# Mutating a nanobody against AlkB homolog 7

The target is mitochondrial alpha-ketoglutarate-dependent dioxygenase AlkB homolog 7, from the melanogaster group.

Target sequence: MLVLRRLASPGANFVGVRGRSLSLVEFAGQWSSLERRQFQANMRVICDFVTEKEEQRLIREIEPHISRLPYESSHWDDAIHGYREVERKKWTPHSRAVLDRVSREACGGHVLPFVHVLDLAEVGMVKPHVDSTRFCGHTIAGISLLSDCVMRLKRATKDTVGHSADVLLPRRSLYIMSHLARYEFTHEILVGEQSRFREYPVKRSRRISIICRTEP

Starting nanobody, numbered sequentially along the chain: QVQLVESGGGLVQAGDSLRLSCAASGRTSSLYVDGWFRQALGKEREFVAVISSSGGITYYTDSVKGRFTISRDNAKNTVYLQMNSLKPEDTAVYYCARNSGGLWSIDFGTKDFKYWGQGTQVTVSS

This is the structural model for those sequences.
């Protein structure tokens, strides 16, 4: 029996039963070894990127701004349910320090000044999409708060039907999606019974993500 | 859903100024973008300017930079286009448009915007 658990240190992989290290990426479809390496170089997950105290401070700062908004019960092509969002430029020094770490780790210091905060209700989901190429550069980096989740990436082109990857995003992790993964794959956040990784359920609760994007 | 109503169009002379307004009503997502497009007779509708829902980010097509200013008043749910130093080539029907999401969700094409107003005519005589 394989049990997924998070190590206590930043950047640590999940550890399975009997101490085997587990990848946070589950590939589906026909992938060559080269394609897998290219994807993994361009879709990184850093576990425990923020501490529990840093998460608590970020949430405390965000809540007054976002909790006043209703969750959208979408009918936009059935695309998005149970979400609310804001953009913020001004942050306290503690939060700025965290965002500066994101910038250094993911973006080379060239991030857009407005940071996107997305709040998904427990039943909320984001359907597959690719971000705008005119306003977003080559890298998207997001801090996952409050909940673990599974991000599913599917090849956007018709030439590689069946190529997909499920990426485990643990609570307090940073994902860094760049170049190949950012431009050639759609991404979505799974919900309910679809929220699984390597056959194991990944319970979705309310999830807040803090998303930084590079300048185009 | 969302309804957009433009106003402020009219006939002016080259060099004059004109201010367009776009009053929005109906349910709006928590984050959205508003834009102005224009369509001259016999031409395709083209991007003019865009503004984020916070008002902190704006972008303009090259031909209007320095002359046009997009702004918003969120208390009135209204978007403005201040058009200074008008030229005959600015003559067009001007449309207000809105889409959900941040600026990362659009590429300035007409297909990126879901909601449109009926348009207001701007005519600039030489």

All structures and binding outcomes here are a computer model's predictions, not measurements.

## Candidate 1: G56->A + I106->L

G56->A + I106->L seems to diminish predicted affinity sharply. In the starting binder, G56 in CDR2 grazes target F114, and the backbone of I106 in CDR3 hydrogen-bonds to target S132. Leucine could make that backbone bond too, so the trouble may be its different branching, or the loss of glycine's flexibility. The mutant has no reliable pose, and neither mutation can be blamed alone.

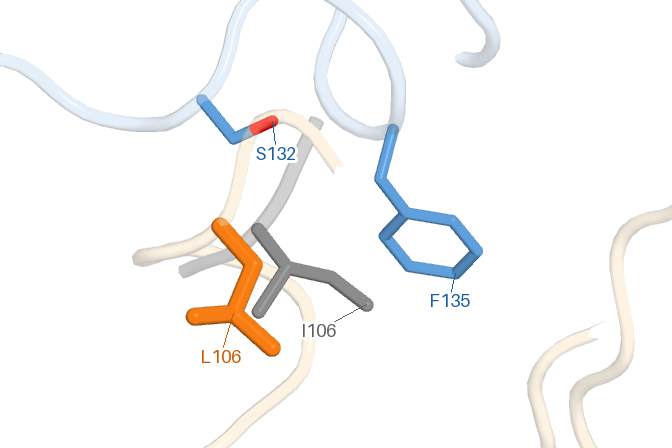
I106->L beside target S132 and F135, with the old side chain gray, the new one orange and target residues blue. Throughout, dashed lines are the polar contacts of just the one model drawn; only those that persist from model to model count as bonds in the text.

## Candidate 2: L31->I

If the binder takes on L31->I, its engagement with the target is predicted to suffer. L31 in CDR1 lies against E85 and E87 on a target strand, while the isoleucine version cannot be placed with confidence. The two side chains have the same size and similar hydrophobicity, which suggests that shape matters here.

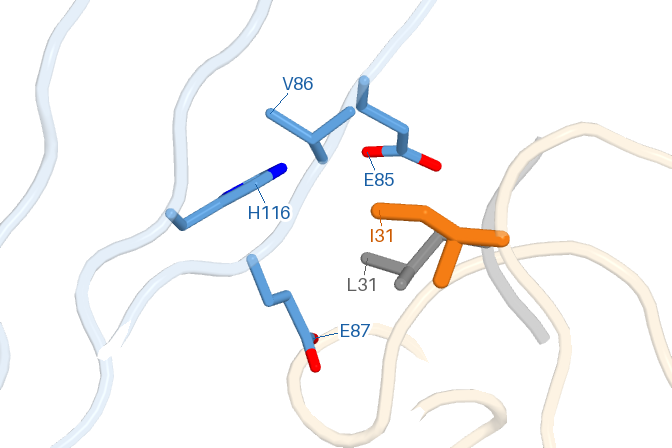
L31->I with target E85, V86, E87 and H116.

## Candidate 3: L31->H

It would seem that L31->H leaves modelled affinity lower than the starting design's. A polar ring might look like a good partner for target E85 and E87, but no dependable pose emerges. Glutamates also have nonpolar carbons along their stems, and leucine plausibly fits against those better than a flat imidazole does.

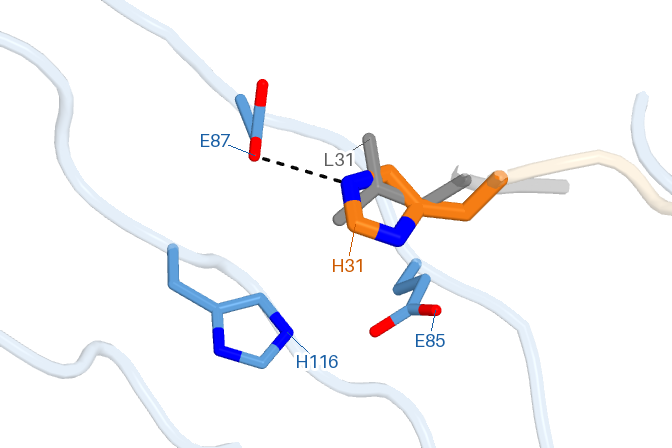
L31->H with target E85, E87 and H116.

## Candidate 4: G102->I + S105->T

As a result of G102->I + S105->T, predicted affinity decreases. Both positions are in CDR3, where G102 only brushes target E87 and S105 only brushes target S132. Each mutation adds a branch next to the backbone, which could crowd or stiffen the loop, but the new pose is too uncertain to confirm that.

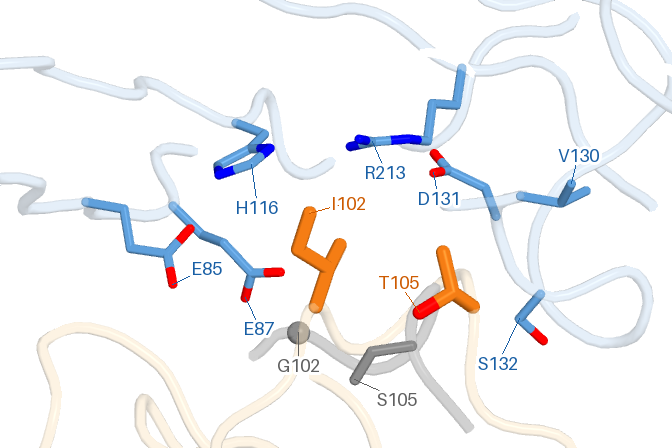
G102->I + S105->T laid onto the earlier design's pose, near target E85, E87, H116, S132 and R213.

## Candidate 5: G101->S + S105->N

G101->S + S105->N appears to weaken computed binding. In the starting CDR3, G101 makes faint contact with target E85, as S105 does with target S132. The mutant gives no trustworthy contacts to compare. Together with the previous candidate, it hints that this stretch prefers small residues, though the cost could come from replacing the glycines, S105 or both.

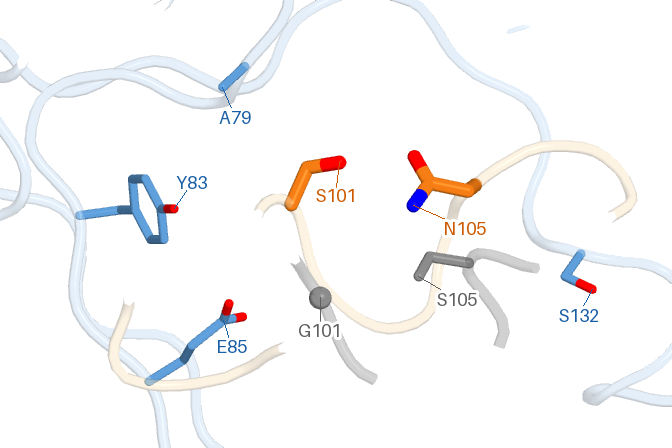
G101->S + S105->N with target A79, Y83, E85 and S132.

## Candidate 6: W104->H

With W104->H in the binder, engagement is expected to stay about the same. W104 in CDR3 rests against target H116 and R213 and forms a backbone-to-backbone hydrogen bond with target S132. Histidine keeps all of this, so a smaller aromatic ring apparently suffices. With no clear gain, the best design so far keeps its tryptophan.

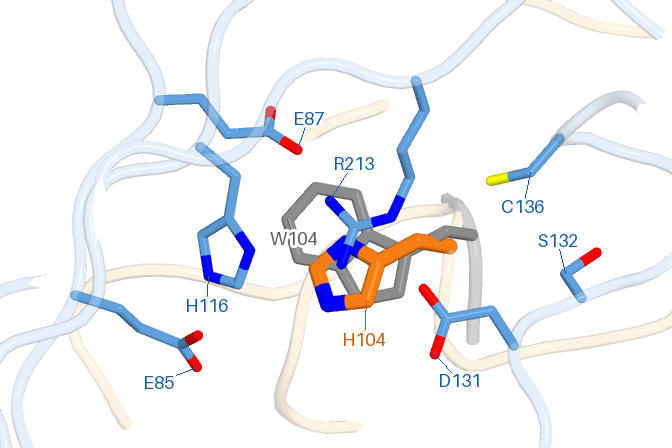
W104->H among target E85, E87, H116, S132 and R213.

## Candidate 7: T28->S

T28->S would seem to leave predicted affinity about where it was. T28 in CDR1 just reaches target E72, and serine, one methyl group shorter, makes no lasting contact. There is probably little to lose at this edge of the interface. The mutation is not carried forward.

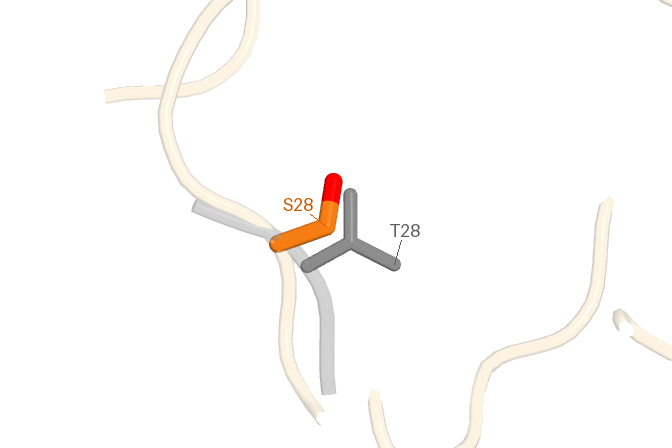
T28->S, with no target residue near enough to draw.

## Candidate 8: S100->K + W104->M

Following S100->K + W104->M, modelled affinity falls steeply, and no convincing pose remains. S100 in CDR3 has no stable target contact, but a long, charged lysine could disturb the loop. Methionine removes the flat ring that both tryptophan and histidine present to target H116 and R213. Either change might explain the drop.

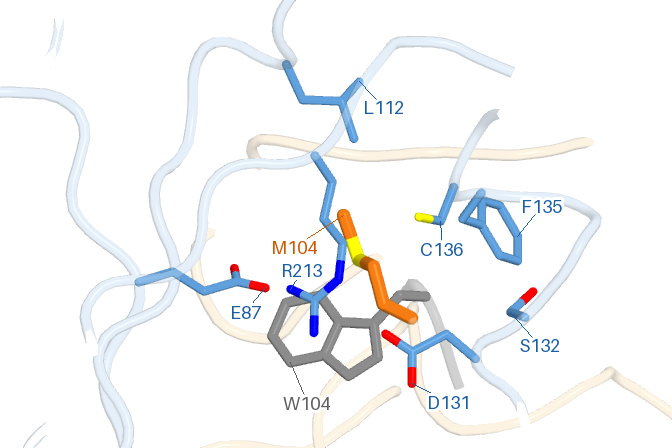
W104->M with target E87, S132, F135 and R213 among its surroundings.

## Candidate 9: F108->L

F108->L seems to enhance predicted affinity. F108 in CDR3 leans on target R134, whereas leucine contacts both R134 and its neighbor F135. Binder Y59 also gains a hydrogen bond to R134. The smaller, nonplanar side chain may let this target loop settle more closely against the binder. This becomes the best design so far, and L108 is carried forward.

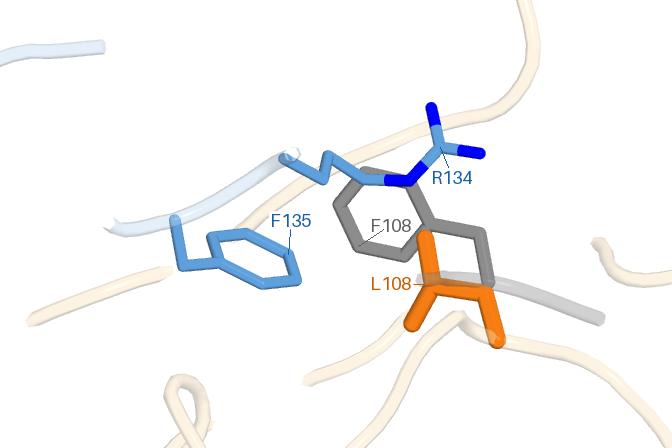
F108->L beside target R134 and F135.

## Candidate 10: G56->S + I106->F

If the L108 design takes on G56->S + I106->F, its engagement is predicted to be severely impaired. Binder S56 makes fuller contact with target F114 than glycine does, and F106 retains the backbone hydrogen bond to target S132, so the contacts do not explain the loss. As in candidate 1, changing these two positions together is costly, and their effects cannot be separated.

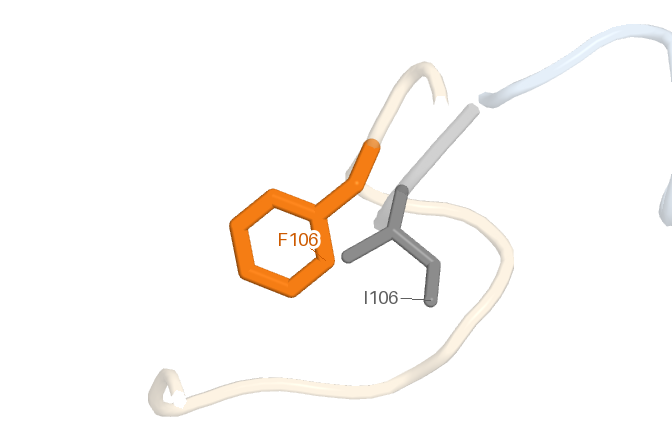
I106->F, with no target residue within drawing range.

## Candidate 11: L31->G

It appears that L31->G leaves computed affinity lower. Without a side chain, this CDR1 position gives up its packing against target E85 and E87 and merely skims E85.

The pose also shifts. Binder S54 gains hydrogen bonding to target E87 and binder I57 reaches target F135, but the hydrogen bonds from binder Y59 to target R134 and from binder I106 to target S132 disappear. Since isoleucine and histidine also do worse, leucine's particular shape probably helps seat the whole nanobody.

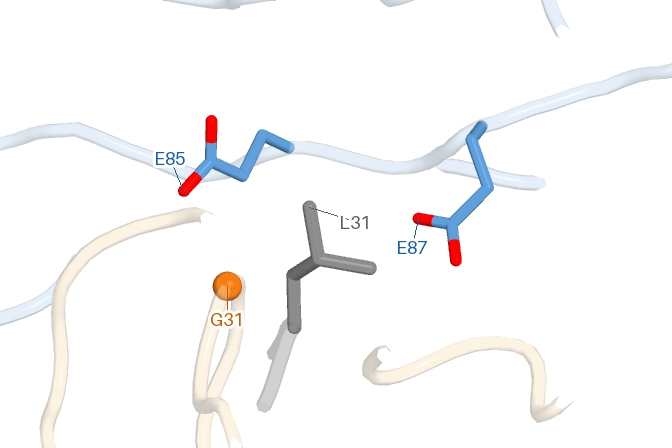
L31->G next to target E85 and E87.

## Candidate 12: S29->G + G55->F

As a result of S29->G + G55->F, predicted affinity increases greatly. Position 29 in CDR1 only grazes target E72, before and after. Position 55 in CDR2 goes from no consistent contact to lying across target E87, R88, K89 and F114, where long side-chain stems and an aromatic neighbor suit a phenyl ring.

Elsewhere, binder L31 adds contact with target V86, binder S54 hydrogen-bonds to target E87, and binder D107 closes in on target S132. The contacts point to F55 as the likelier contributor, but neither mutation is tested alone. Both go into the new best design so far.

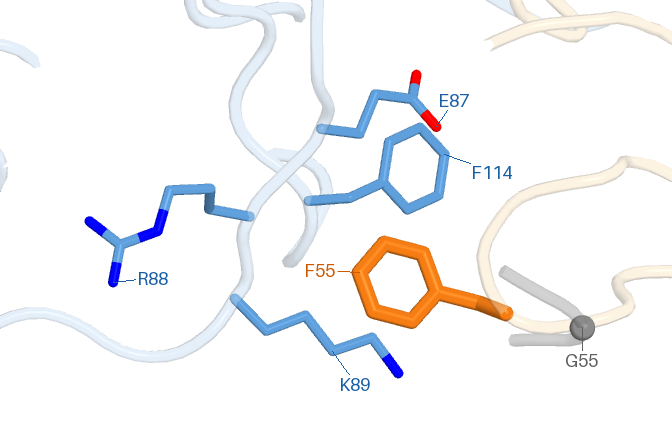
G55->F with target E87, R88, K89 and F114.

## Candidate 13: L108->Y

L108->Y seems to reduce modelled affinity. Tyrosine at this CDR3 position touches target R134 and F135 just as leucine does, so the contact partners alone give no explanation. Leucine has now outperformed both phenylalanine and tyrosine, suggesting that a compact aliphatic group fits this loop better than an aromatic ring. L108 stays.

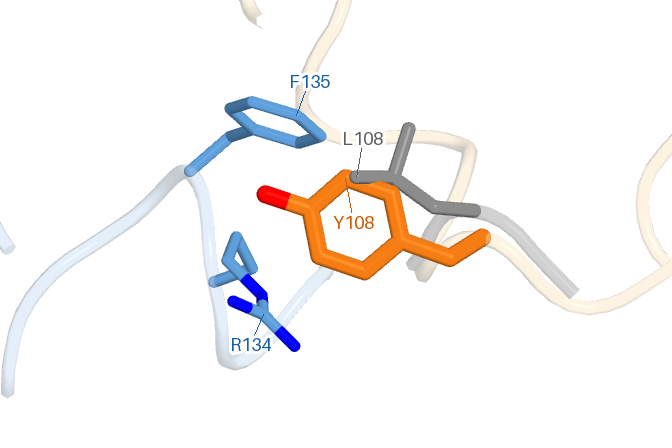
L108->Y beside target R134 and F135.

## Candidate 14: S54->D + I106->S

If the binder adopts S54->D + I106->S, its engagement is expected to be much poorer. In CDR2, aspartate replaces serine's hydrogen bond to target E87 with a negative charge close to that glutamate. In CDR3, S106 keeps the backbone bond to target S132 but loses the contact that I106 now makes with target F135. Charge repulsion and lost hydrophobic packing may both contribute.

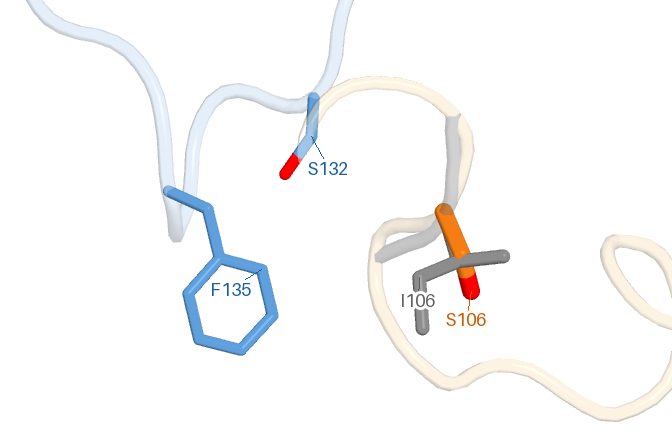
I106->S beside target S132 and F135.

## Candidate 15: D107->E + K114->M

It would seem that D107->E + K114->M, both in CDR3, leaves predicted affinity lower. D107 hydrogen-bonds to target S132 and T133 and to the backbone of T133 and R134. Glutamate keeps the bonds to T133 but loses those to S132 and R134, perhaps because its extra carbon overshoots the loop. M114 sits against target W76 as lysine does, although an effect from removing the charge cannot be excluded.

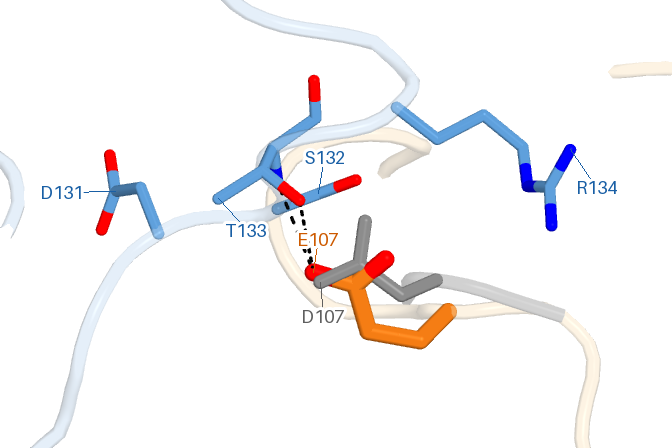
D107->E along target D131, S132, T133 and R134.

## Candidate 16: W104->Y + D107->N

With W104->Y + D107->N, computed affinity increases. In CDR3, Y104 preserves the ring contacts with target H116 and R213 and the backbone bond with S132. It also hydrogen-bonds to target E85, whereas W104 in the best design so far bonds to E87.

N107 has aspartate's length and still bonds to target S132 and the backbone of T133 and R134, though no longer to the T133 side chain. The gain could reflect a well-placed tyrosine hydroxyl, the lower cost of burying a neutral amide, or both. The pair is kept.

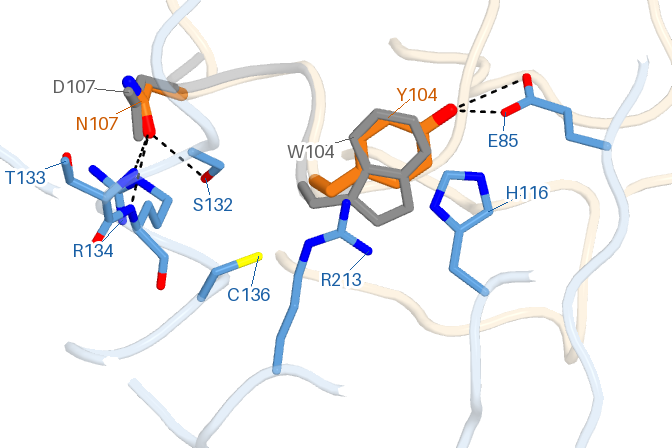
W104->Y + D107->N with target E85, H116, S132, T133, R134 and R213.

## The final design

Candidate 16 is the overall best. It carries S29->G + G55->F + W104->Y + D107->N + F108->L, has a confidently modelled interface, and is predicted to bind far better than the starting nanobody.

Final sequence: QVQLVESGGGLVQAGDSLRLSCAASGRTGSLYVDGWFRQALGKEREFVAVISSSFGITYYTDSVKGRFTISRDNAKNTVYLQMNSLKPEDTAVYYCARNSGGLYSINLGTKDFKYWGQGTQVTVSS

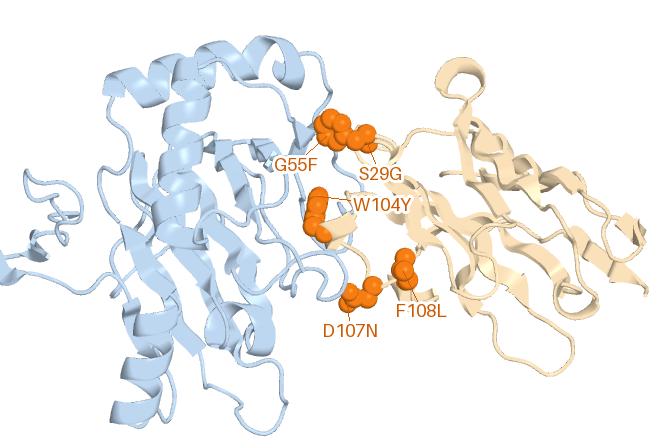
The whole final complex, with the target pale blue, the binder pale orange and side chains that differ from the start as orange spheres.

## What this target wants from a binder

Along the target's E85 to K89 stretch, the predictions favor close packing with neutral hydrogen-bond donors alongside. That means leucine at binder position 31, serine at 54 to pair with target E87, and phenylalanine at 55 (introduced together with G29), which joins binder I57 against target F114. Nearby, binder S30 contacts target L69 and the E85 backbone, and binder R27 forms a salt bridge with target E72, though neither is tested by mutation.

Around the target's S132 to F135 loop, they favor an aromatic ring at binder position 104 facing target H116 and R213, and a short hydrogen-bonding side chain at 107, with Y104 plus N107 the best pairing tried. Binder I106 and L108 supply aliphatic cover for target F135, supported by binder Y59 and L103.

The predictions argue against replacing binder L31 or putting an aromatic ring at 108. With less certainty, because the mutations come in pairs, they also disfavor a negative charge at 54, lysine at 100, methionine at 104, any of the tested replacements for I106, a longer side chain at 107, and added bulk at G56, G101, G102 or S105.